# Refining a nanobody against a cobalamin-dependent protein, one step at a time

The target was a cobalamin-dependent protein, and the sequence used here may be only one domain of it. The binder was a nanobody, a single antibody domain that usually touches its target through three loops, CDR1, CDR2 and CDR3. Every structure and every outcome below was computed from a modelled interface; none was measured in a laboratory.

Each step changed one or two binder residues in the best design so far, called the baseline. A variant became the new baseline only if it was predicted to bind better. Residues are numbered sequentially along each chain, not by an antibody scheme.

Target sequence: MRRGLRTSRRPAAAGGLDVVLATIASDSHTWNLIFLELLLREWGHRVVNLGPCVPDALLRGECQARRPDLVVISTVNGHGADEGARLARTLRAAPGLGTVPLVIGGKLGTGQEDPLVSARNLVDAGFSAVFGHDNGGMARFRRFVDRVGAGARC

Starting binder sequence: DVQLVESGGGLVQAGGSLRVSCAASGRTDSIFTMGWFRQAPGKEREFVAAIQLFLDLEYYADSVKGRFTISRDSAKNTVYLQMNSLKPEDTAVYYCAASRNVTARSLRTPEGYGYWGQGTQVTVSS

In the starting model, CDR1 lay along a target helix, with the binder's F32 against the target's F144 and R147. In CDR2, F54 covered F131, R140, R143, F144 and R147 of the target, L57 rested on R120 and V123, and Y59 hydrogen-bonded to D124. The side chain of the binder's Q52 also hydrogen-bonded to the backbone of the target's S128. In CDR3, V102 met the target's P101 and S128, while T103 and R105 lay against R92. Much of this target surface is arginine, with greasy patches between the charges.

Step 1. The first edits were F32Q in CDR1 and Y59D in CDR2. The grip of the F32Q, Y59D variant on the target was predicted to loosen, so the baseline stayed as it was. F32 had rested on the target's F144 and R147, and Y59 had hydrogen-bonded to the target's D124. The model settled on no reliable placement for the variant, so its new contacts cannot be read. Losing an aromatic ring and setting an acid near D124 could both have hurt, but this pair cannot divide the blame.

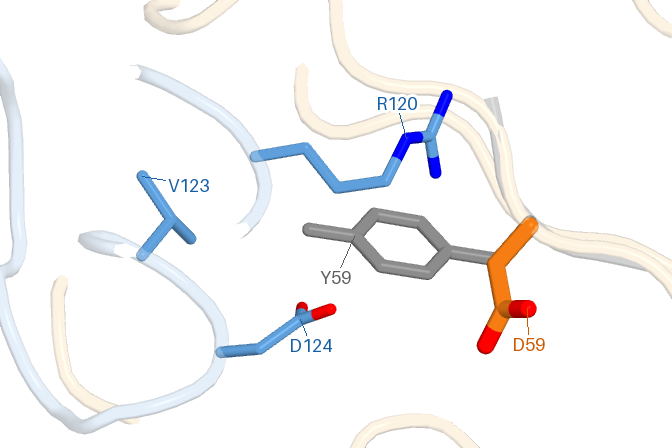
Y59D, with the old side chain in gray, the new one in orange and the target's R120, V123 and D124 in blue; the variant is laid onto the earlier design's pose. Only one of the repeated predictions is pictured each time, with dashes for its possible hydrogen bonds; the text goes by what most predictions agree on, which may be fewer bonds.

Step 2. The next edits, S30T and I31L, were neighbors in CDR1. There was reason to expect that together they made binding to the target stronger, and both were carried into the baseline. S30 and I31 had each made only slight contact with the target's R147. Afterwards T30 lay lightly near A150, G151 and C154, and the backbone of L31 hydrogen-bonded to R147. Elsewhere, the binder's F54 gained contact with the target's A129, while D29 lost its backbone hydrogen bond to R147 and V102 lost its contact with S128. Threonine's extra methyl group may have helped beside A150, though the two edits were not separated.

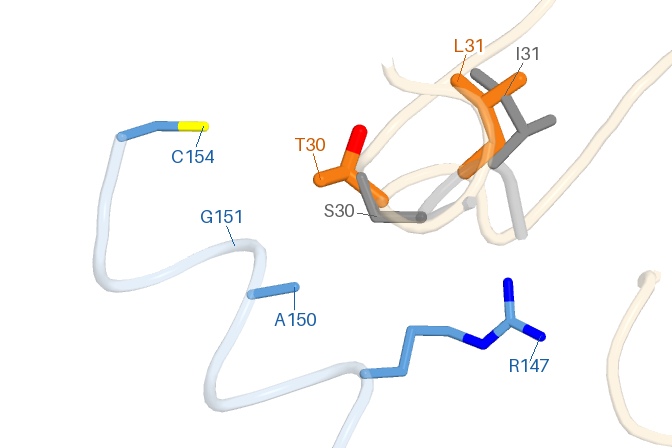
S30T and I31L, drawn with the target's R147, A150, G151 and C154.

Step 3. D29E, also in CDR1, kept the negative charge and lengthened the side chain. D29E in the binder was expected to leave affinity for the target intact, and the baseline was kept. D29 had lain loosely near the target's R147 and A150; with E29, the residue's backbone hydrogen-bonded to R147. That bond brought no predicted gain. Since both residues are acids, either probably suits the positive charge of R147 about equally.

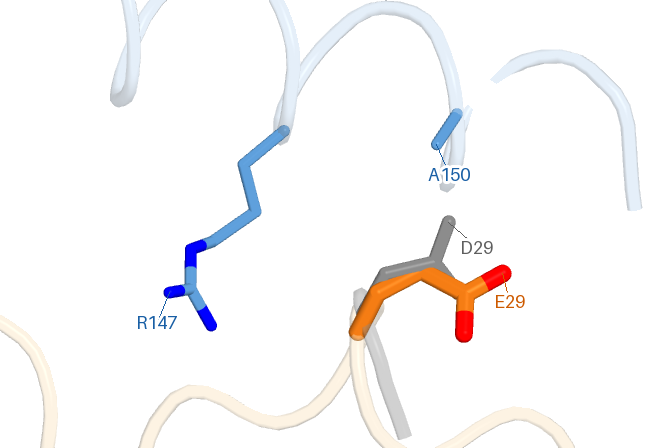
D29E, drawn with the target's R147 and A150.

Step 4. Y59D in CDR2 was now tried alone. The binder bearing Y59D was predicted to stick to the target worse than the baseline, which therefore did not change. The tyrosine had hydrogen-bonded to the target's D124, whereas the variant had no dependable modelled placement. The likeliest reason is charge: an aspartate here would bring a second negative group towards D124. This step ties a predicted loss to Y59D itself, but leaves the share of F32Q in step 1 unknown.

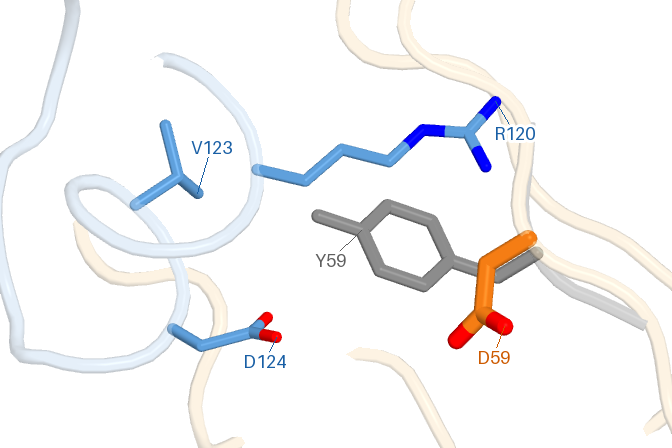
Y59D as a single edit, drawn with the target's R120, V123 and D124.

Step 5. Two loops were changed at once, with F32M in CDR1 and A104V in CDR3. The grip of the F32M, A104V variant on the target was predicted to loosen greatly, and the baseline stood. F32 had been set against the target's F144 and R147, while A104 had only grazed V123. No trustworthy pose emerged for the variant. Methionine is greasy but has no aromatic ring, and valine is bulkier than alanine; either change could have been costly, and the step does not say which was.

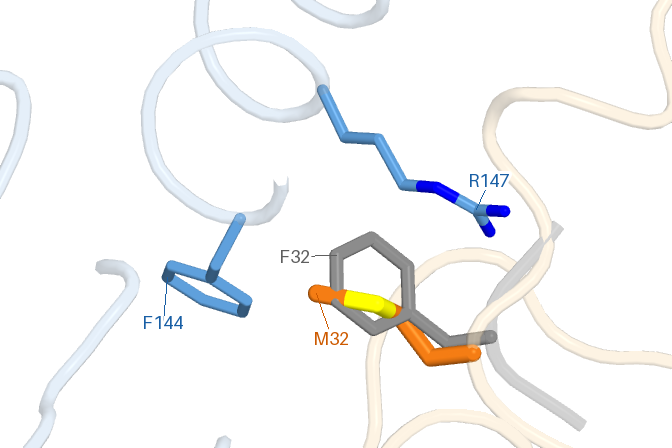
F32M, drawn with the target's F144 and R147.

Step 6. L55N replaced a greasy CDR2 side chain with a polar one. There was reason to expect that L55N made binding to the target stronger, and it joined the baseline. L55 had made slight contact with the target's V123, A129 and V130, whereas N55 lay against R140. The binder's V102 also regained its contact with S128, though Q52 gave up its hydrogen bond to that residue's backbone. A polar amide probably sits more comfortably than leucine beside a charged arginine.

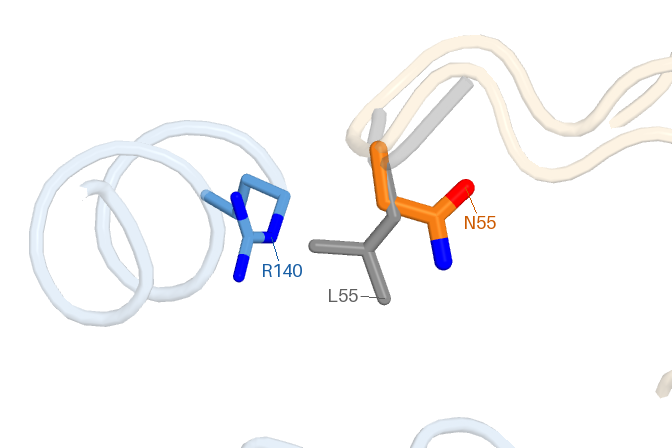
L55N, drawn with the target's R140; the old binder is laid onto the new pose.

Step 7. D29E returned in CDR1, this time with L31I. The pair in the binder was expected to leave affinity for the target intact, so neither edit was carried forward. D29 had rested on the target's A150; with E29, the backbone again hydrogen-bonded to R147. Residue 31 kept its own backbone hydrogen bond to R147 as either leucine or isoleucine. That is plausible, since the bond comes from the backbone and the two side chains are alike in size and greasiness.

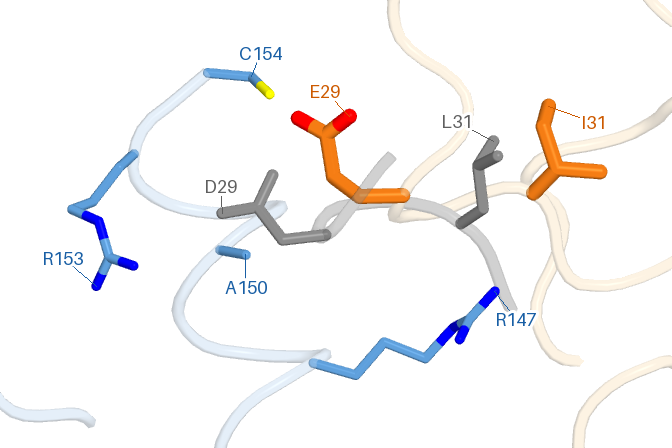
D29E and L31I, drawn with the target's R147, A150, R153 and C154.

Step 8. F32S in CDR1 was paired with L53M in CDR2. The binder bearing F32S and L53M was predicted to stick to the target far worse than the baseline, which was retained. F32 had covered the target's F144, R147 and V148, and L53 had also lain against R147. The variant had no reliable pose. Serine is small and polar, so it could not replace the greasy aromatic surface of phenylalanine; that may explain much of the loss, but L53M was never tested apart from it.

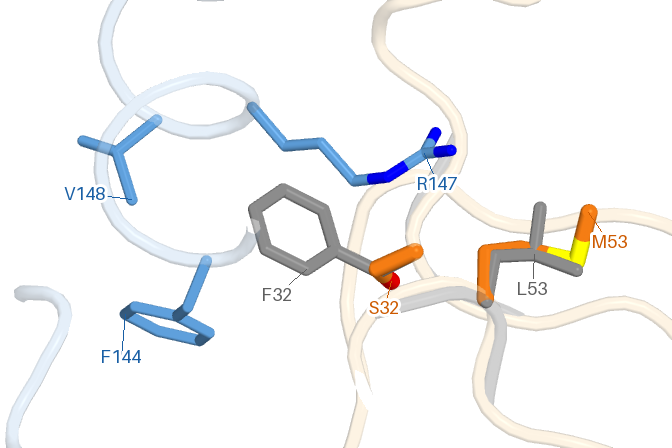
F32S and L53M, drawn with the target's F144, R147 and V148; the variant is laid onto the earlier design's pose.

Step 9. T103Y put a large aromatic residue into CDR3. The grip of the T103Y variant on the target was predicted to loosen greatly, and the baseline was unchanged. T103 had made light contact with the target's R92, G98, T99 and S128, and the model could not place the variant with confidence. As this was a single edit, the predicted loss belongs to it. Tyrosine is much larger than threonine and may simply have been too big for the space.

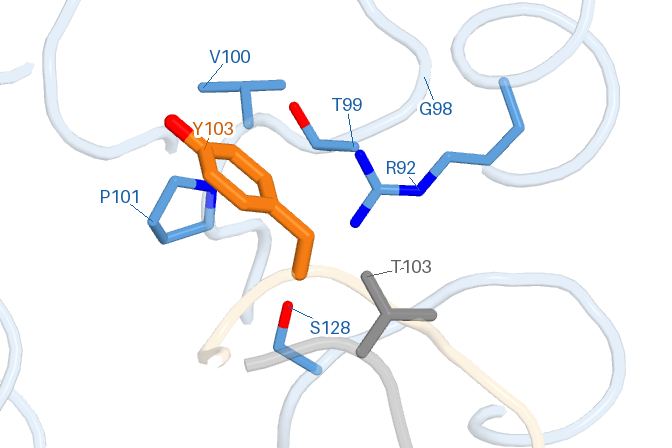
T103Y, drawn with the target's R92, G98, T99, V100, P101 and S128; the variant is laid onto the earlier design's pose.

Step 10. V102I made a smaller change in CDR3, adding one carbon to a greasy side chain. There was reason to expect that V102I made binding to the target much weaker, so it was not kept. V102 had rested on the target's P101 and S128, with its backbone hydrogen-bonded to S128. No dependable placement was found for I102. Greasiness hardly changed, so the added bulk is the more likely problem.

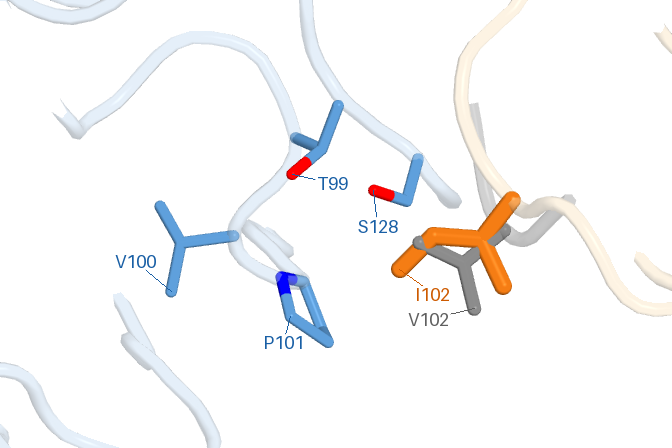
V102I, drawn with the target's T99, V100, P101 and S128.

Step 11. A104K replaced the smallest of the CDR3 contact side chains with a long, charged one. A104K in the binder was expected to lower affinity for the target sharply, and the baseline held. A104 had only brushed the target's V123, and the variant gave no pose worth reading. A long, positively charged side chain is a poor match for a greasy valine, so size, charge or both may have counted against it.

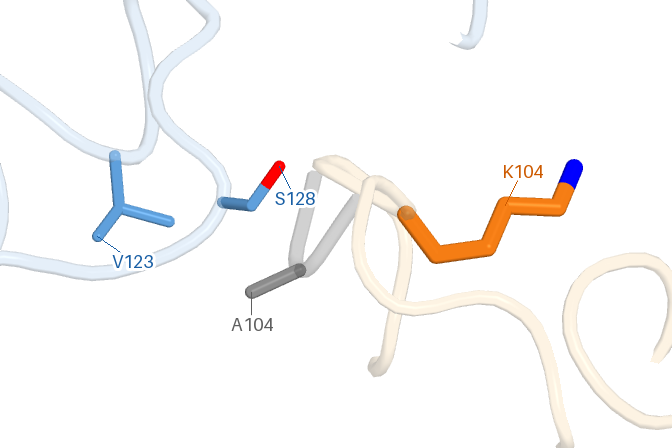
A104K, drawn with the target's V123 and S128; the variant is laid onto the earlier design's pose.

Step 12. T30S in CDR1 undid an earlier edit, and A104M in CDR3 came with it. The binder bearing T30S and A104M was predicted to stick to the target far worse than the baseline, which stayed in place. T30 had lain against the target's A150, and A104 had lightly touched V123. Again the model gave no trustworthy placement. Methionine is much larger than alanine, which may have mattered, but the cost of T30S cannot be separated from it.

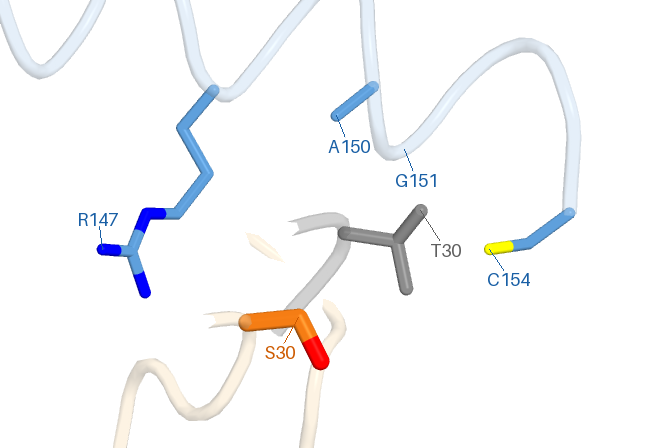
T30S, drawn with the target's R147, A150, G151 and C154.

Step 13. L57F enlarged a greasy CDR2 side chain, while V102T made a CDR3 side chain polar at almost the same size. The grip of the L57F, V102T variant on the target was predicted to tighten, and both edits entered the baseline. L57 had barely reached the target's L116; F57 spread over L116, A119, R120 and V123. T102 kept its contact with P101 and a hydrogen bond to S128. The binder's Y59 also came to rest on R120. The larger aromatic surface is a reasonable explanation, though the pair was not split.

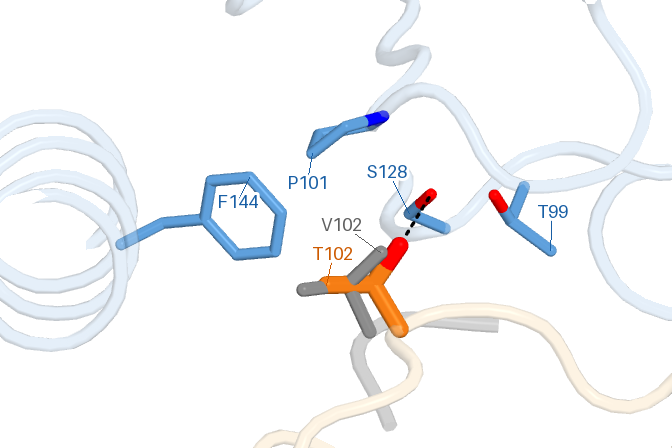
V102T, drawn with the target's T99, P101, S128 and F144.

Step 14. F57L in CDR2 was joined by T103V in CDR3. There was reason to expect that the pair made binding to the target much weaker, so the baseline was left alone. F57 had covered the target's L116, A119, R120 and V123, but L57 held no lasting contact. V103 rested on T99, and the backbones of F54 and T102 gained hydrogen bonds to R143 and S128. Against that, E58 lost its backbone hydrogen bond to R120, Y59 lost its contacts with R120 and D124, and the binder's R72 came near R147, a like charge. Loss of the aromatic surface probably contributed, but T103V may have too.

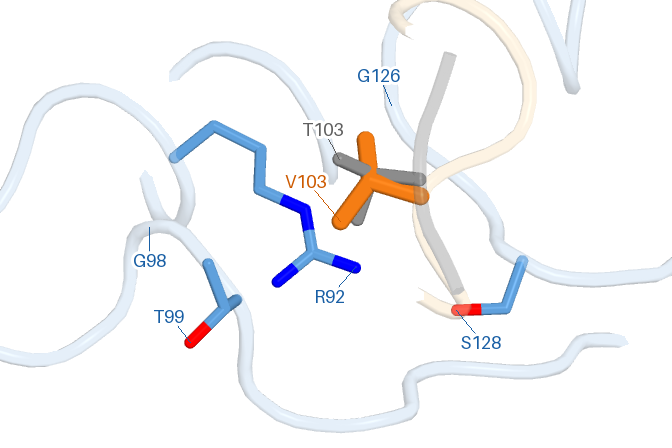
T103V, drawn with the target's R92, G98, T99, G126 and S128.

Step 15. Asparagine was placed at both positions, as F57N and T103N. The pair in the binder was expected to lower affinity for the target, and neither edit was kept. N57 had no lasting target contact, and N103 only grazed G98 and S128. F54 lost its contact with R140, and E58 and Y59 lost theirs with R120. On the other side, T28 gained a backbone hydrogen bond to R147 and D29 met A150, while the binder's R27 came close to the like-charged R153. A small polar side chain could not supply the greasy surface of F57, although T103N shares the uncertainty.

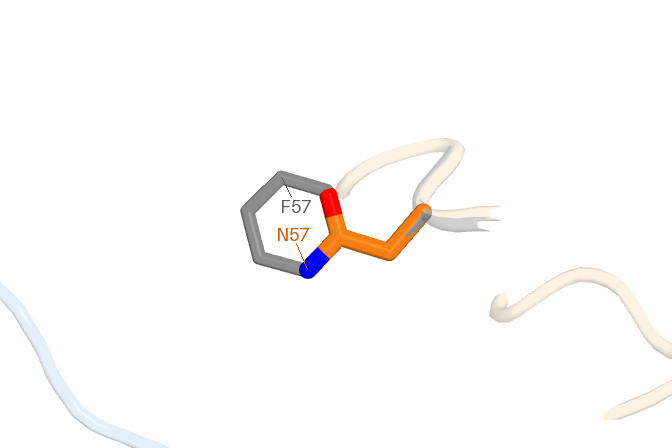
F57N, with no target residue close enough to be drawn; the old binder is laid onto the new pose.

Step 16. T33G removed a whole side chain from CDR1. The binder bearing T33G was predicted to stick to the target better than the baseline, and it became the new one. Residue 33 had no lasting target contact before or after the edit. The only listed change was a loss, the hydrogen bond from Y59 to the target's D124. The contacts therefore do not explain the predicted gain.

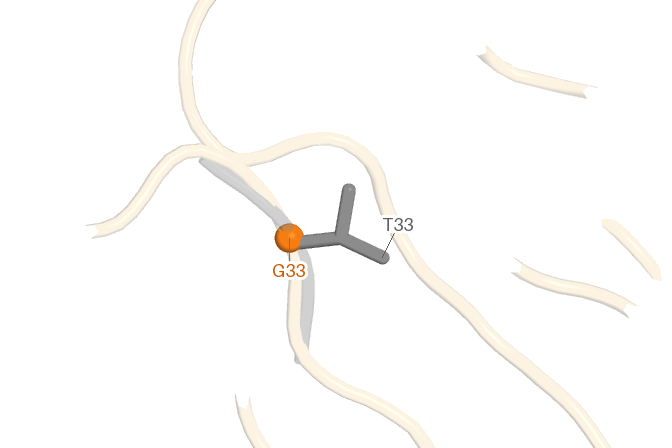
T33G, with no target residue close enough to be drawn.

The last baseline was the overall best, carrying S30T, I31L, T33G, L55N, L57F and V102T. It was predicted to bind far better than the starting design, with a confidently modelled interface.

Final binder sequence: DVQLVESGGGLVQAGGSLRVSCAASGRTDTLFGMGWFRQAPGKEREFVAAIQLFNDFEYYADSVKGRFTISRDSAKNTVYLQMNSLKPEDTAVYYCAASRNTTARSLRTPEGYGYWGQGTQVTVSS

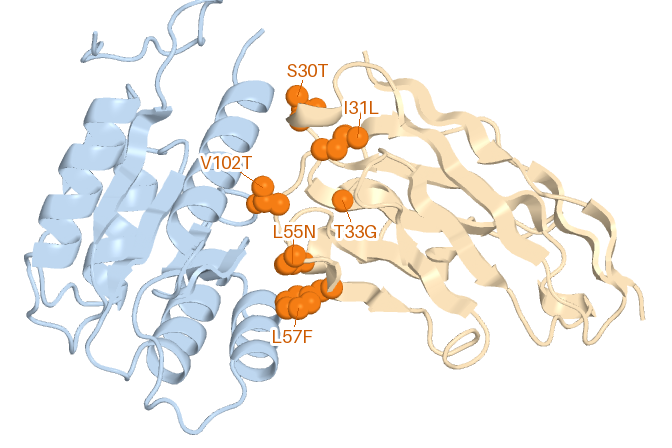
The whole final complex, with the target in pale blue, the binder in pale orange and the side chains that differ from the start as orange spheres.

What the predictions favor is a binder that lays aromatic side chains over this target's greasy patches and arginines, and keeps CDR3 compact. At position 57, phenylalanine is favored against L116, A119, R120 and V123; leucine and asparagine did worse there, though always alongside a change at 103. At position 32, phenylalanine against F144, R147 and V148 looks worth keeping: glutamine, methionine and serine all accompanied losses, but never as single edits. F54, never varied, covered another broad patch.

Position 59 favors tyrosine over aspartate, which would face D124. Position 55 favors asparagine over leucine, and position 29 accepts either acid. Threonine at 30 and leucine at 31 arrived together in a predicted gain, yet isoleucine at 31 later seemed no worse. Glycine at 33 is favored for reasons the contacts do not show.

In CDR3, position 102 wants a compact side chain: threonine came in with a gain, while isoleucine alone was costly. Tyrosine at 103 and lysine at 104 were each costly alone, so threonine and alanine are the safer choices. The things to avoid are added bulk in CDR3, an acid facing D124, and the loss of aromatic surface at 57 and probably at 32.